# Substitutions in a minibinder against a cupin domain

The starting design is an 83-residue minibinder that rests its third and fourth helices and the following loop against the strands and loops of its target, an (S)-ureidoglycine aminohydrolase cupin domain-containing protein from Actinomycetes. All structures and outcomes here are computed, not measured.

Target: MTSRTIKDIVVLGESEPENVRQVRKGPDRWISGELAITNTLHFTSPDGAFTSGIWESTPGKFRAVYEEDEFYHMLHGRVVIADDDGNARTFVPGDTIVVPAGFTGTWEVLEPTKKFYAHYRPLDDDRTGPAVQAG

Starting design: MSRIEKIIEAARNPQKYSDEELAEIFKGATNEELSILLDLVQRQGNKEAYRYLMQPKALMGHGGLGPLTEEEAKKFVELLRKQ

Structure prediction before any mutation:
């Protein structure tokens, strides 16, 4: 068992990322605008349940479906998050929020936006489903 | 057979396909299709495949369509065969 040292601390925006991807929303999620997204993945836990990185986007609007709990902290920009009933809230730099799994609605990016994020999707306790054995 | 059904069949029965066939089937998987694959590999107990798929899942974000790349699909096939 190798103990962790200062070298193992991941500094978002500074440490070498694990991956970087340019992301586009497909026609079933895209509503309007350029939505040129860059996702910089900095850390994935050994079991995959926790990831963290940086999300950036140009203005636009898309449909969001949250399958995971997501923490994020707004660094730049302005966004409106609305639920399916039309209730909406604007978020700005300095805001720190958690969107819980199960939320559905829209994201509207009003200005070029950047946020730190973390996603949490635990492998559930011994959830027993049908075996997916090859037939 | 629909694309979803093909993805499920291929992930359940990789022995029926060549590596090239599997990579082609999984190439282009959307965030939603990745959710299906994550559930399948979790039920198979394939922790390496699960951890691997969580990376593109996180990168694509909520309903994002940066689909699974050819390189990612080939690696996933490798991990499916290891279990």
């Amino acid at each position: 068992m190798t103990s962790r040292t200062i070298k193992d601390i991941v500094v978002l925006g500074e440490s070498e990322p694990e991956n970087v991807r340019q992301v586009r929303k497909g026609p079933d999620r895209w509503i309007s605008g350029e939505l040129a997204i860059t996702n910089t993945l900095h850390f994935t836990s050994p079991d995959g349940a926790f990831t963290s990185g940086i999300w950036e986007s140009t203005p636009g609007k898309f449909r969001a479906v949250y399958e995971e709990d997501e923490f994020y902290h707004m660094l730049h920009g302005r966004v409106v998050i609305a639920d399916d009933d039309g209730n909406a809230r604007t978020f700005v730099p300095g805001d720190t929020i958690v969107v819980p799994a199960g939320f559905t609605g829209t994201w509207e990016v009003l200005e070029p936006t950047k946020k730190f994020y973390a996603h949490y999707r635990p492998l559930d306790d011994d959830r027993t489903g049908p075996a997916v054995q090859a037939g | 057979m629909s694309r979803i059904e093909k993805i499920i069949e291929a992930a359940r029965n990789p022995q029926k396909y060549s590596d090239e066939e599997l990579a082609e089937i999984f190439k282009g998987a959307t965030n939603e299709e990745l959710s299906i694959l994550l559930d399948l590999v979790q039920r198979q107990g394939n922790k390496e495949a699960y951890r691997y798929l969580m990376q593109p899942k996180a990168l694509m974000g909520h309903g994002g369509l940066g689909p699974l790349t050819e390189e990612e699909a080939k690696k996933f096939v490798e991990l499916l065969r290891k279990q």

Each design modifies the parent, the best design so far. Residues belong to the binder unless marked as the target's.

## Design 1

Problem: Would Leu40→Ile with Arg51→His make the binder better? Leu40 in helix 3 has no steady contact; Arg51 in helix 4 hydrogen-bonds to the backbone of target Thr44, Ser45 and Pro46.

Solution: Probably not; it looks far worse, and no reliable pose emerges. Histidine may be too short to reach that backbone.

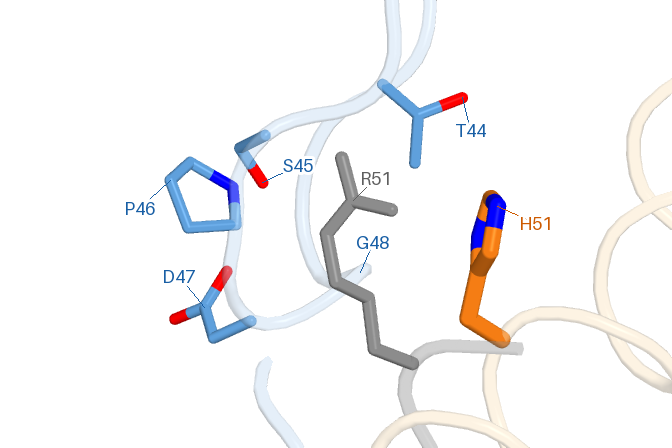
Arg51→His near target Thr44 and Pro46, with the old side chain gray, the new orange and target residues blue. These views use one predicted model apiece and draw its polar contacts as dashes; only those that persist from model to model count as bonds in the text.

## Design 2

Problem: Is predicted binding lower or higher after Gln44→Leu and Gly63→Gln? Gln44 in helix 3 grazes target Val132; Gly63 in the loop grazes target Lys25 and Arg29.

Solution: Lower, in the prediction. The binder's placement becomes uncertain, so contacts cannot explain the decline.

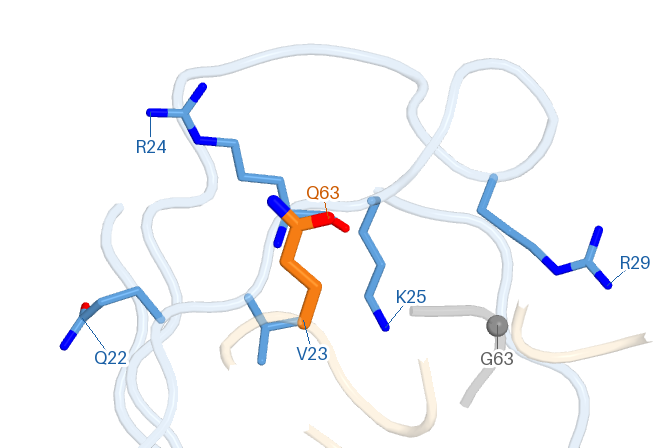
Gly63→Gln, overlaid on the parent's pose, near target Lys25 and Arg29.

## Design 3

Problem: Could you help me understand how Ala58→Leu and Gly66→Met affect recognition? Ala58 in helix 4 rests on target Thr51, its backbone bonding to target Asn39. In the loop, Gly66's backbone bonds to target Arg21.

Solution: Predicted recognition suffers greatly, with no dependable pose. Either larger side chain might crowd a close backbone approach.

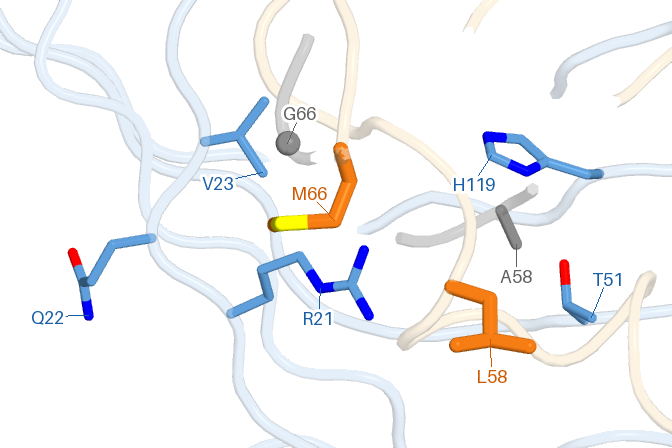
Ala58→Leu and Gly66→Met, overlaid on the parent's pose, near target Thr51 and Arg21.

## Design 4

Problem: Should Asn13→Gln with Pro67→Glu be considered a predicted gain-of-binding variant? Both lie in loops: Asn13 lacks steady contact, and Pro67 brushes target Arg21.

Solution: Yes, the predicted gain is large, and this becomes the parent. Gln13 stays unengaged, while Glu67's backbone hydrogen-bonds to target Arg21. Asp39 gains a salt bridge with target Arg121, and Gln42 leaves target Leu123. Removing proline may let the loop settle more favorably.

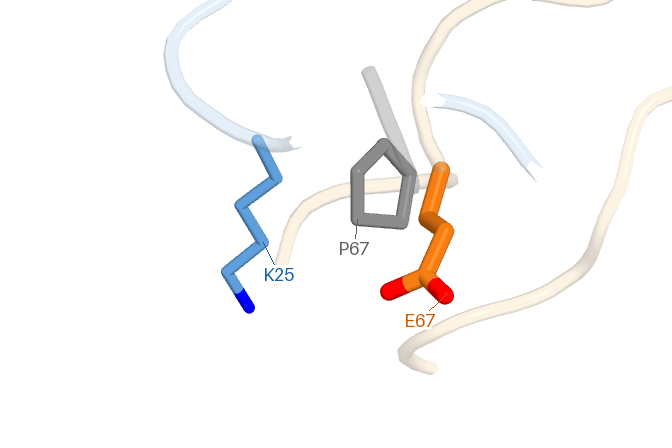
Pro67→Glu near target Lys25.

## Design 5

Problem: How do Ser35→Asn and Met60→Phe alter recognition? Ser35 in helix 3 hydrogen-bonds to target Glu67; Met60 in helix 4 grazes target Arg21.

Solution: Predicted recognition worsens sharply. Phe60 lies against target Arg21, but Asn35 loses the hydrogen bond, Asp39 its salt bridge, and His62 its hold on target Phe62 and Val65. The added packing apparently cannot repay those losses.

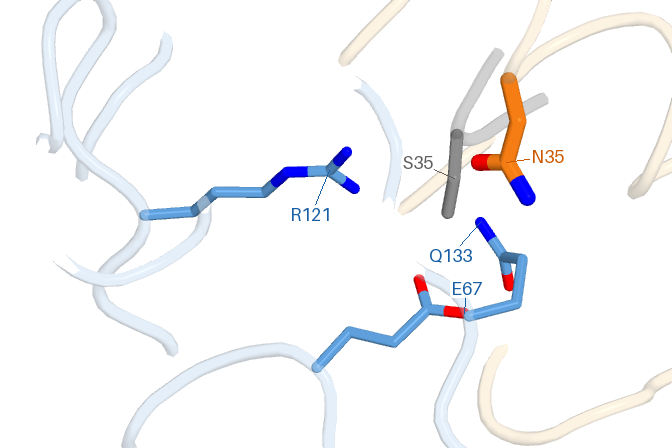
Ser35→Asn near target Glu67 and Arg121.

## Design 6

Problem: What do you predict for complex formation after Gln55→Lys and Glu67→Ala? Gln55 in helix 4 contacts target Leu41 and Thr44; Glu67's backbone bonds to target Arg21.

Solution: Complex formation is predicted to be disfavored. Lys55 adds a salt bridge with target Glu18, and Ala67 keeps the backbone bond. However, His62 loses target Phe62, Val65 and Trp107, which may outweigh the new charge pair.

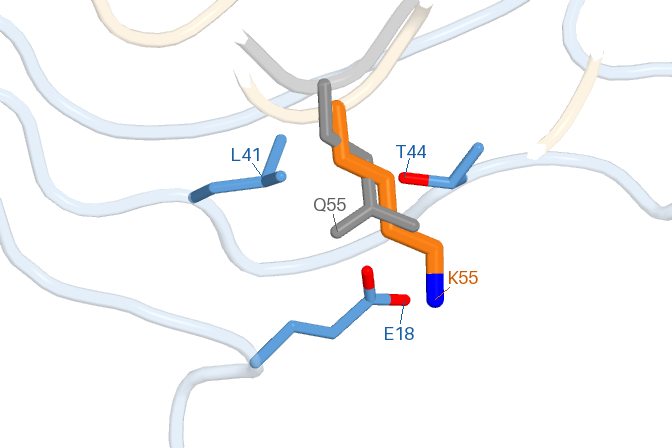
Gln55→Lys near target Glu18, Leu41 and Thr44.

## Design 7

Problem: Would Gly61→Ser and Gly63→Ser make the binder better? In the loop, Gly61 skims target His119, and Gly63 skims target Arg29, Phe62 and Arg63.

Solution: Probably, yes, and both carry forward. Ser61 makes only light contacts, Ser63 settles against target Phe62, and His62 gains target Trp55, although Glu67's backbone bond disappears. Serines may steady the loop without crowding it.

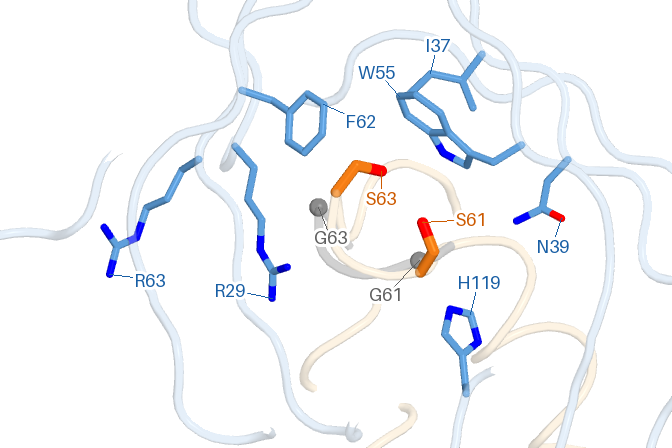
Gly61→Ser and Gly63→Ser near target Trp55, Phe62 and His119.

## Design 8

Problem: Is predicted binding lower or higher after Arg43→Lys and Met54→Arg? Arg43 in helix 3 touches target Arg127; Met54 in helix 4 rests against target Gly48 and Arg121.

Solution: Predicted binding is higher, and both join the parent. Lys43 has no lasting contact. Arg54 preserves the packing, hydrogen-bonds to target Gly48's backbone and forms a salt bridge with target Glu68. Its long stem and charged tip plausibly suit this site.

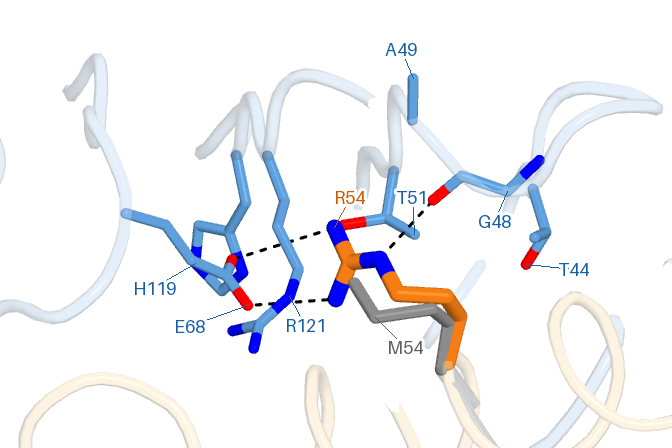
Met54→Arg near target Gly48, Glu68 and Arg121.

## Design 9

Problem: Can you explain the effect of Leu38→Asn and Ser63→Ile on recognition? Leu38 in helix 3 brushes target Arg121; Ser63 contacts target Phe62.

Solution: Predicted recognition suffers greatly. Ile63 adds target Ile37, but Asn38 is unengaged and Arg54 stops packing against target Arg121. Asparagine might unsettle the helix, or isoleucine might strain the loop.

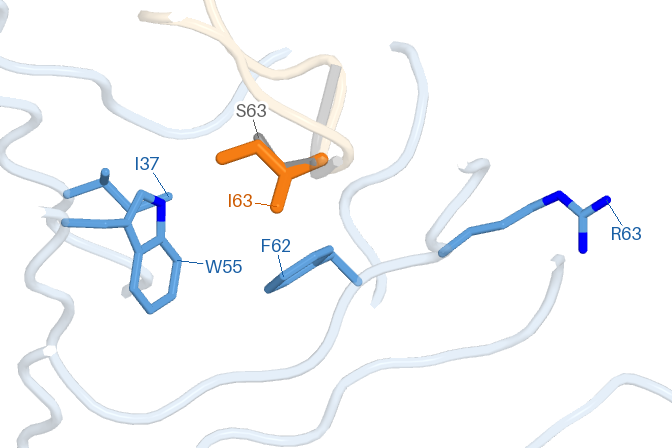
Ser63→Ile near target Ile37 and Phe62.

## Design 10

Problem: Does Asn31→Asp with Met60→Phe count as a predicted gain of binding? Asn31 in helix 3 hydrogen-bonds to target Glu67; Met60 grazes target Arg21.

Solution: No, a large loss is predicted. Phe60 leans on target Arg21, but Asp31 disengages and His62 loses target Arg29, Trp55 and Phe62. Exchanging a hydrogen-bond donor for a negative charge probably fits poorly beside glutamate.

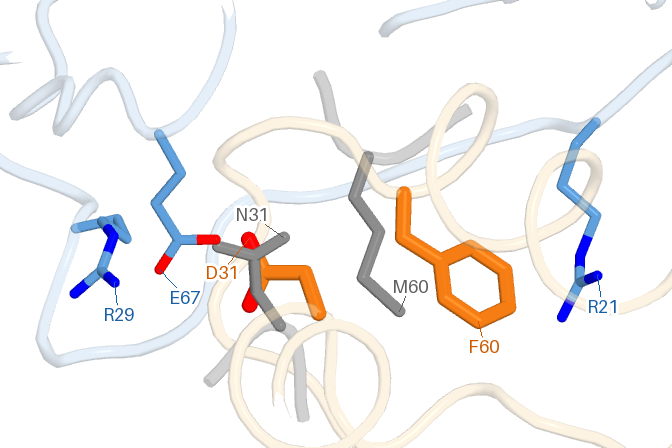
Asn31→Asp and Met60→Phe near target Glu67 and Arg21.

## Design 11

Problem: How do Pro56→Gln and Leu68→Met alter recognition? Pro56 in helix 4 lightly touches target Arg21; Leu68 in the loop has no regular partner.

Solution: Predicted recognition is essentially unchanged, so the parent stays. Met68 remains unengaged. Gln56 hydrogen-bonds to target Arg21, and Gln55 to target Glu18 and Thr44, perhaps merely replacing bonds to water.

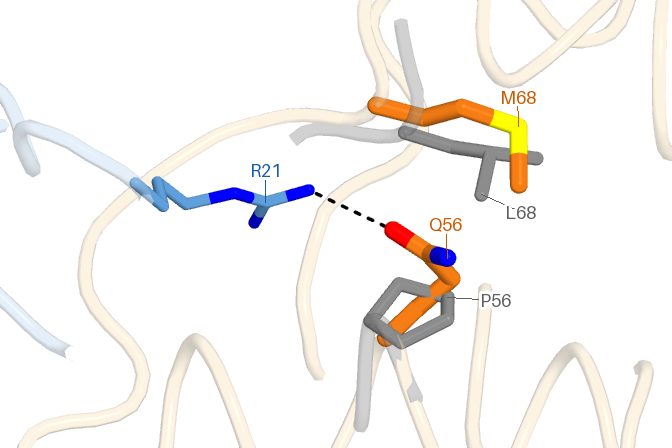
Pro56→Gln and Leu68→Met with target Arg21.

## Design 12

Problem: What outcome would you predict for complex formation after Gln42→Arg and Met60→Phe? Gln42 in helix 3 lies against target Leu123 and Asp124; Met60 skims target Arg21.

Solution: Complex formation is predicted to be disfavored. Both new side chains make only glancing contact, and Arg54 loses its packing against target Arg121. Thinner packing may be responsible, though Phe60 also appears in designs 5 and 10 and could itself be costly.

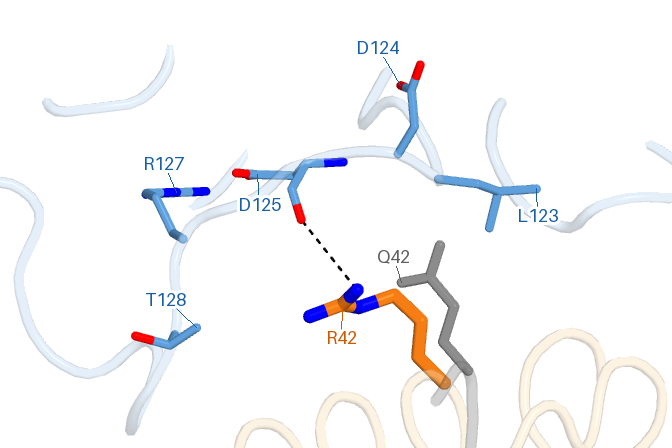
Gln42→Arg near target Leu123 and Asp124.

## Design 13

Problem: Would Lys57→Gln and Leu59→Val, both in helix 4, improve the binder? Lys57 forms a salt bridge with target Glu67 near the like-charged target Arg121. Leu59 contacts target Asn19, Arg21, Asn39 and Leu41.

Solution: Probably not; it looks worse. Gln57 loses the bridge, Val59 misses target Asn19, and Ala58 loses its backbone bond to target Asn39. Charge and reach may both matter here.

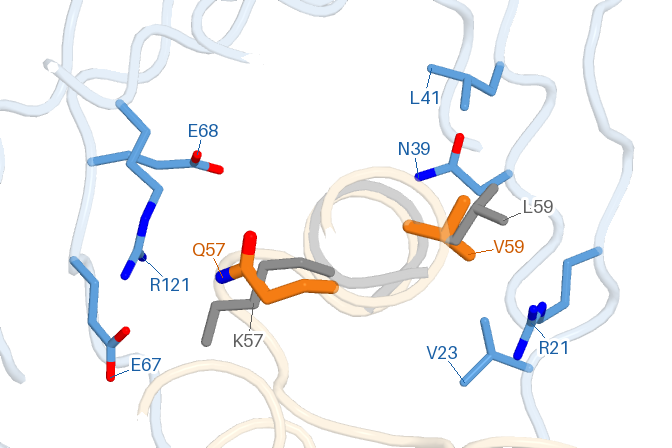
Lys57→Gln and Leu59→Val near target Glu67, Asn39 and Leu41.

## Design 14

Problem: Is modelled binding lower or higher after Arg51→Trp and Glu72→Lys? Arg51 bonds to the backbone of target Thr44 and Ser45; Glu72 in helix 5 forms a salt bridge with target Arg21.

Solution: Modelled binding is far lower, without a trustworthy pose. Tryptophan probably cannot reproduce arginine's bonds, and Lys72 could repel target Arg21.

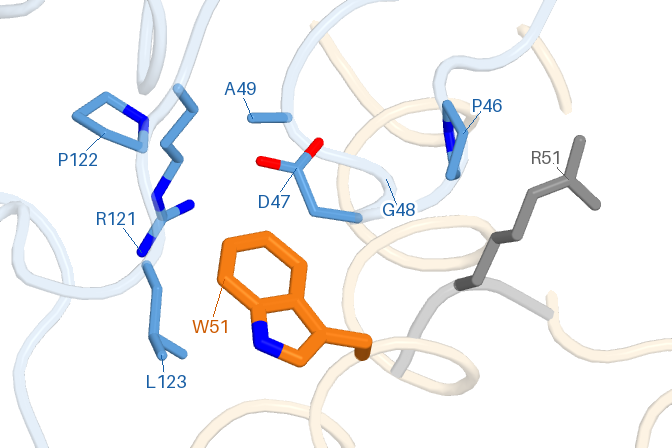
Arg51→Trp near target Pro46, Gly48 and Leu123.

## Design 15

Problem: Could you walk me through how Arg54→Met and Leu65→Glu affect recognition? Arg54 engages target Gly48, Glu68 and Arg121; Leu65 in the loop covers target Gly26, Arg29 and Trp30.

Solution: Predicted recognition suffers severely. Met54 keeps the packing but not the polar bonds. Glu65 bonds to target Gly26's backbone, yet leaves target Trp30 and sits near target Asp28. Repulsion there may compound the lost salt bridge.

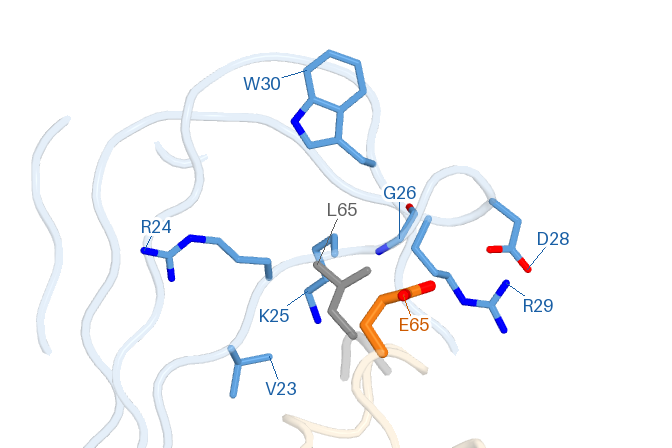
Leu65→Glu near target Gly26, Asp28 and Trp30.

## Design 16

Problem: Should Arg54→Met with Glu67→Met be expected to gain binding? Arg54 bonds to target Gly48 and Glu68; the binder's Glu67 now just brushes target Arg21.

Solution: No, predicted binding falls steeply. Met67's backbone bonds to target Arg21, and Lys57 picks up target Glu68. Met54, however, retains only packing, and His62 loses target Arg29, Trp55 and Val65, suggesting the loop is also disturbed.

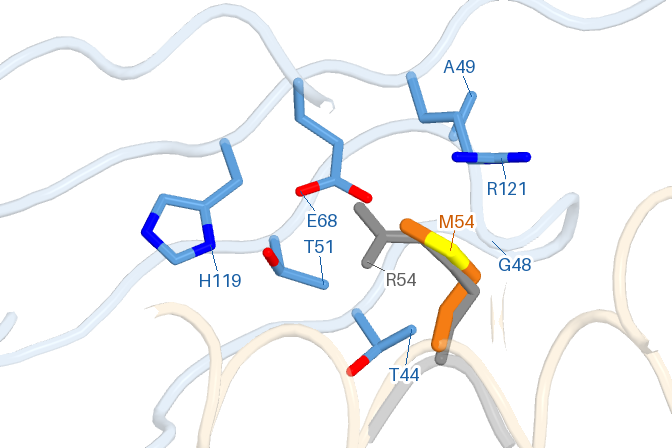
Arg54→Met near target Gly48, Glu68 and Arg121.

## Design 17

Problem: How does recognition change with Arg54→Met and Ser61→Gly? Arg54 bonds to target Gly48 and Glu68; Ser61 skims target Asn39, Trp55, Glu70 and His119.

Solution: Predicted recognition worsens. Met54 again only packs, Gly61 just brushes target His119, and His62 loses its hydrogen bond to target Tyr72. Every return to Met54 fares worse, suggesting that arginine matters, although it never changes alone.

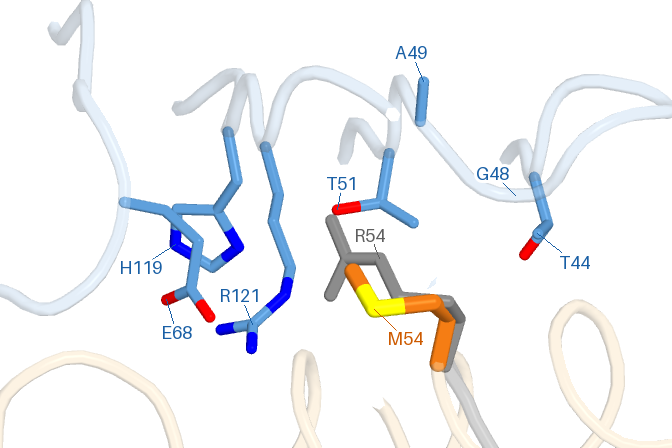
Arg54→Met beside target Gly48, Thr51 and Glu68.

## Design 18

Problem: What is your prediction for complex formation after Asn31→Asp and Leu65→Val? Asn31 hydrogen-bonds to target Glu67; Leu65 rests on target Gly26, Arg29 and Trp30.

Solution: Complex formation is predicted to be disfavored. Asp31 sits near the like-charged target Glu67, Val65 shifts to target Val23 through Gly26, and His62 loses target Trp107. Repulsion and shorter reach are both plausible causes.

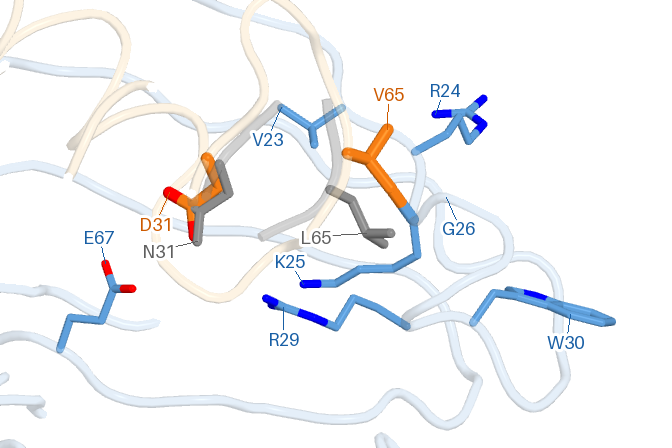
Asn31→Asp and Leu65→Val near target Glu67, Gly26 and Trp30.

## What the target wants

Design 8 is the best overall, predicted to be far better than the start, with a confidently modelled interface. It carries Asn13→Gln, Arg43→Lys, Met54→Arg, Gly61→Ser, Gly63→Ser and Pro67→Glu.

Final design: MSRIEKIIEAARQPQKYSDEELAEIFKGATNEELSILLDLVQKQGNKEAYRYLRQPKALMSHSGLGELTEEEAKKFVELLRKQ

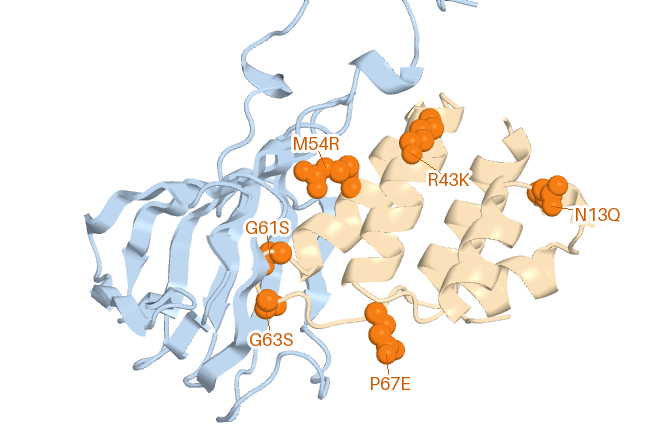
The whole final complex, with the target pale blue, the binder pale orange and side chains that differ from the start as orange spheres.

Because the substitutions come in pairs, individual preferences are inferences. On the helices, the predictions favor neutral hydrogen-bond donors at 31 and 35 and positive charges at 54 and 57, facing target Glu67 and Glu68. They also favor arginine at 51 to reach the target's backbone, with glutamine at 42 and leucine at 59 for packing. Asp39 and Glu72 complement target Arg121 and Arg21, respectively.

In the loop, the predictions favor serines flanking His62, which nestles among target Trp55, Phe62, Tyr66 and Trp107, along with leucine at 65 and glutamate at 67.

They argue against bulk at 58, 63 and 66, phenylalanine at 60, acids at 31 and 65, and lysine at 72. A new contact seldom appears worthwhile when His62 loses its aromatic neighbors in exchange.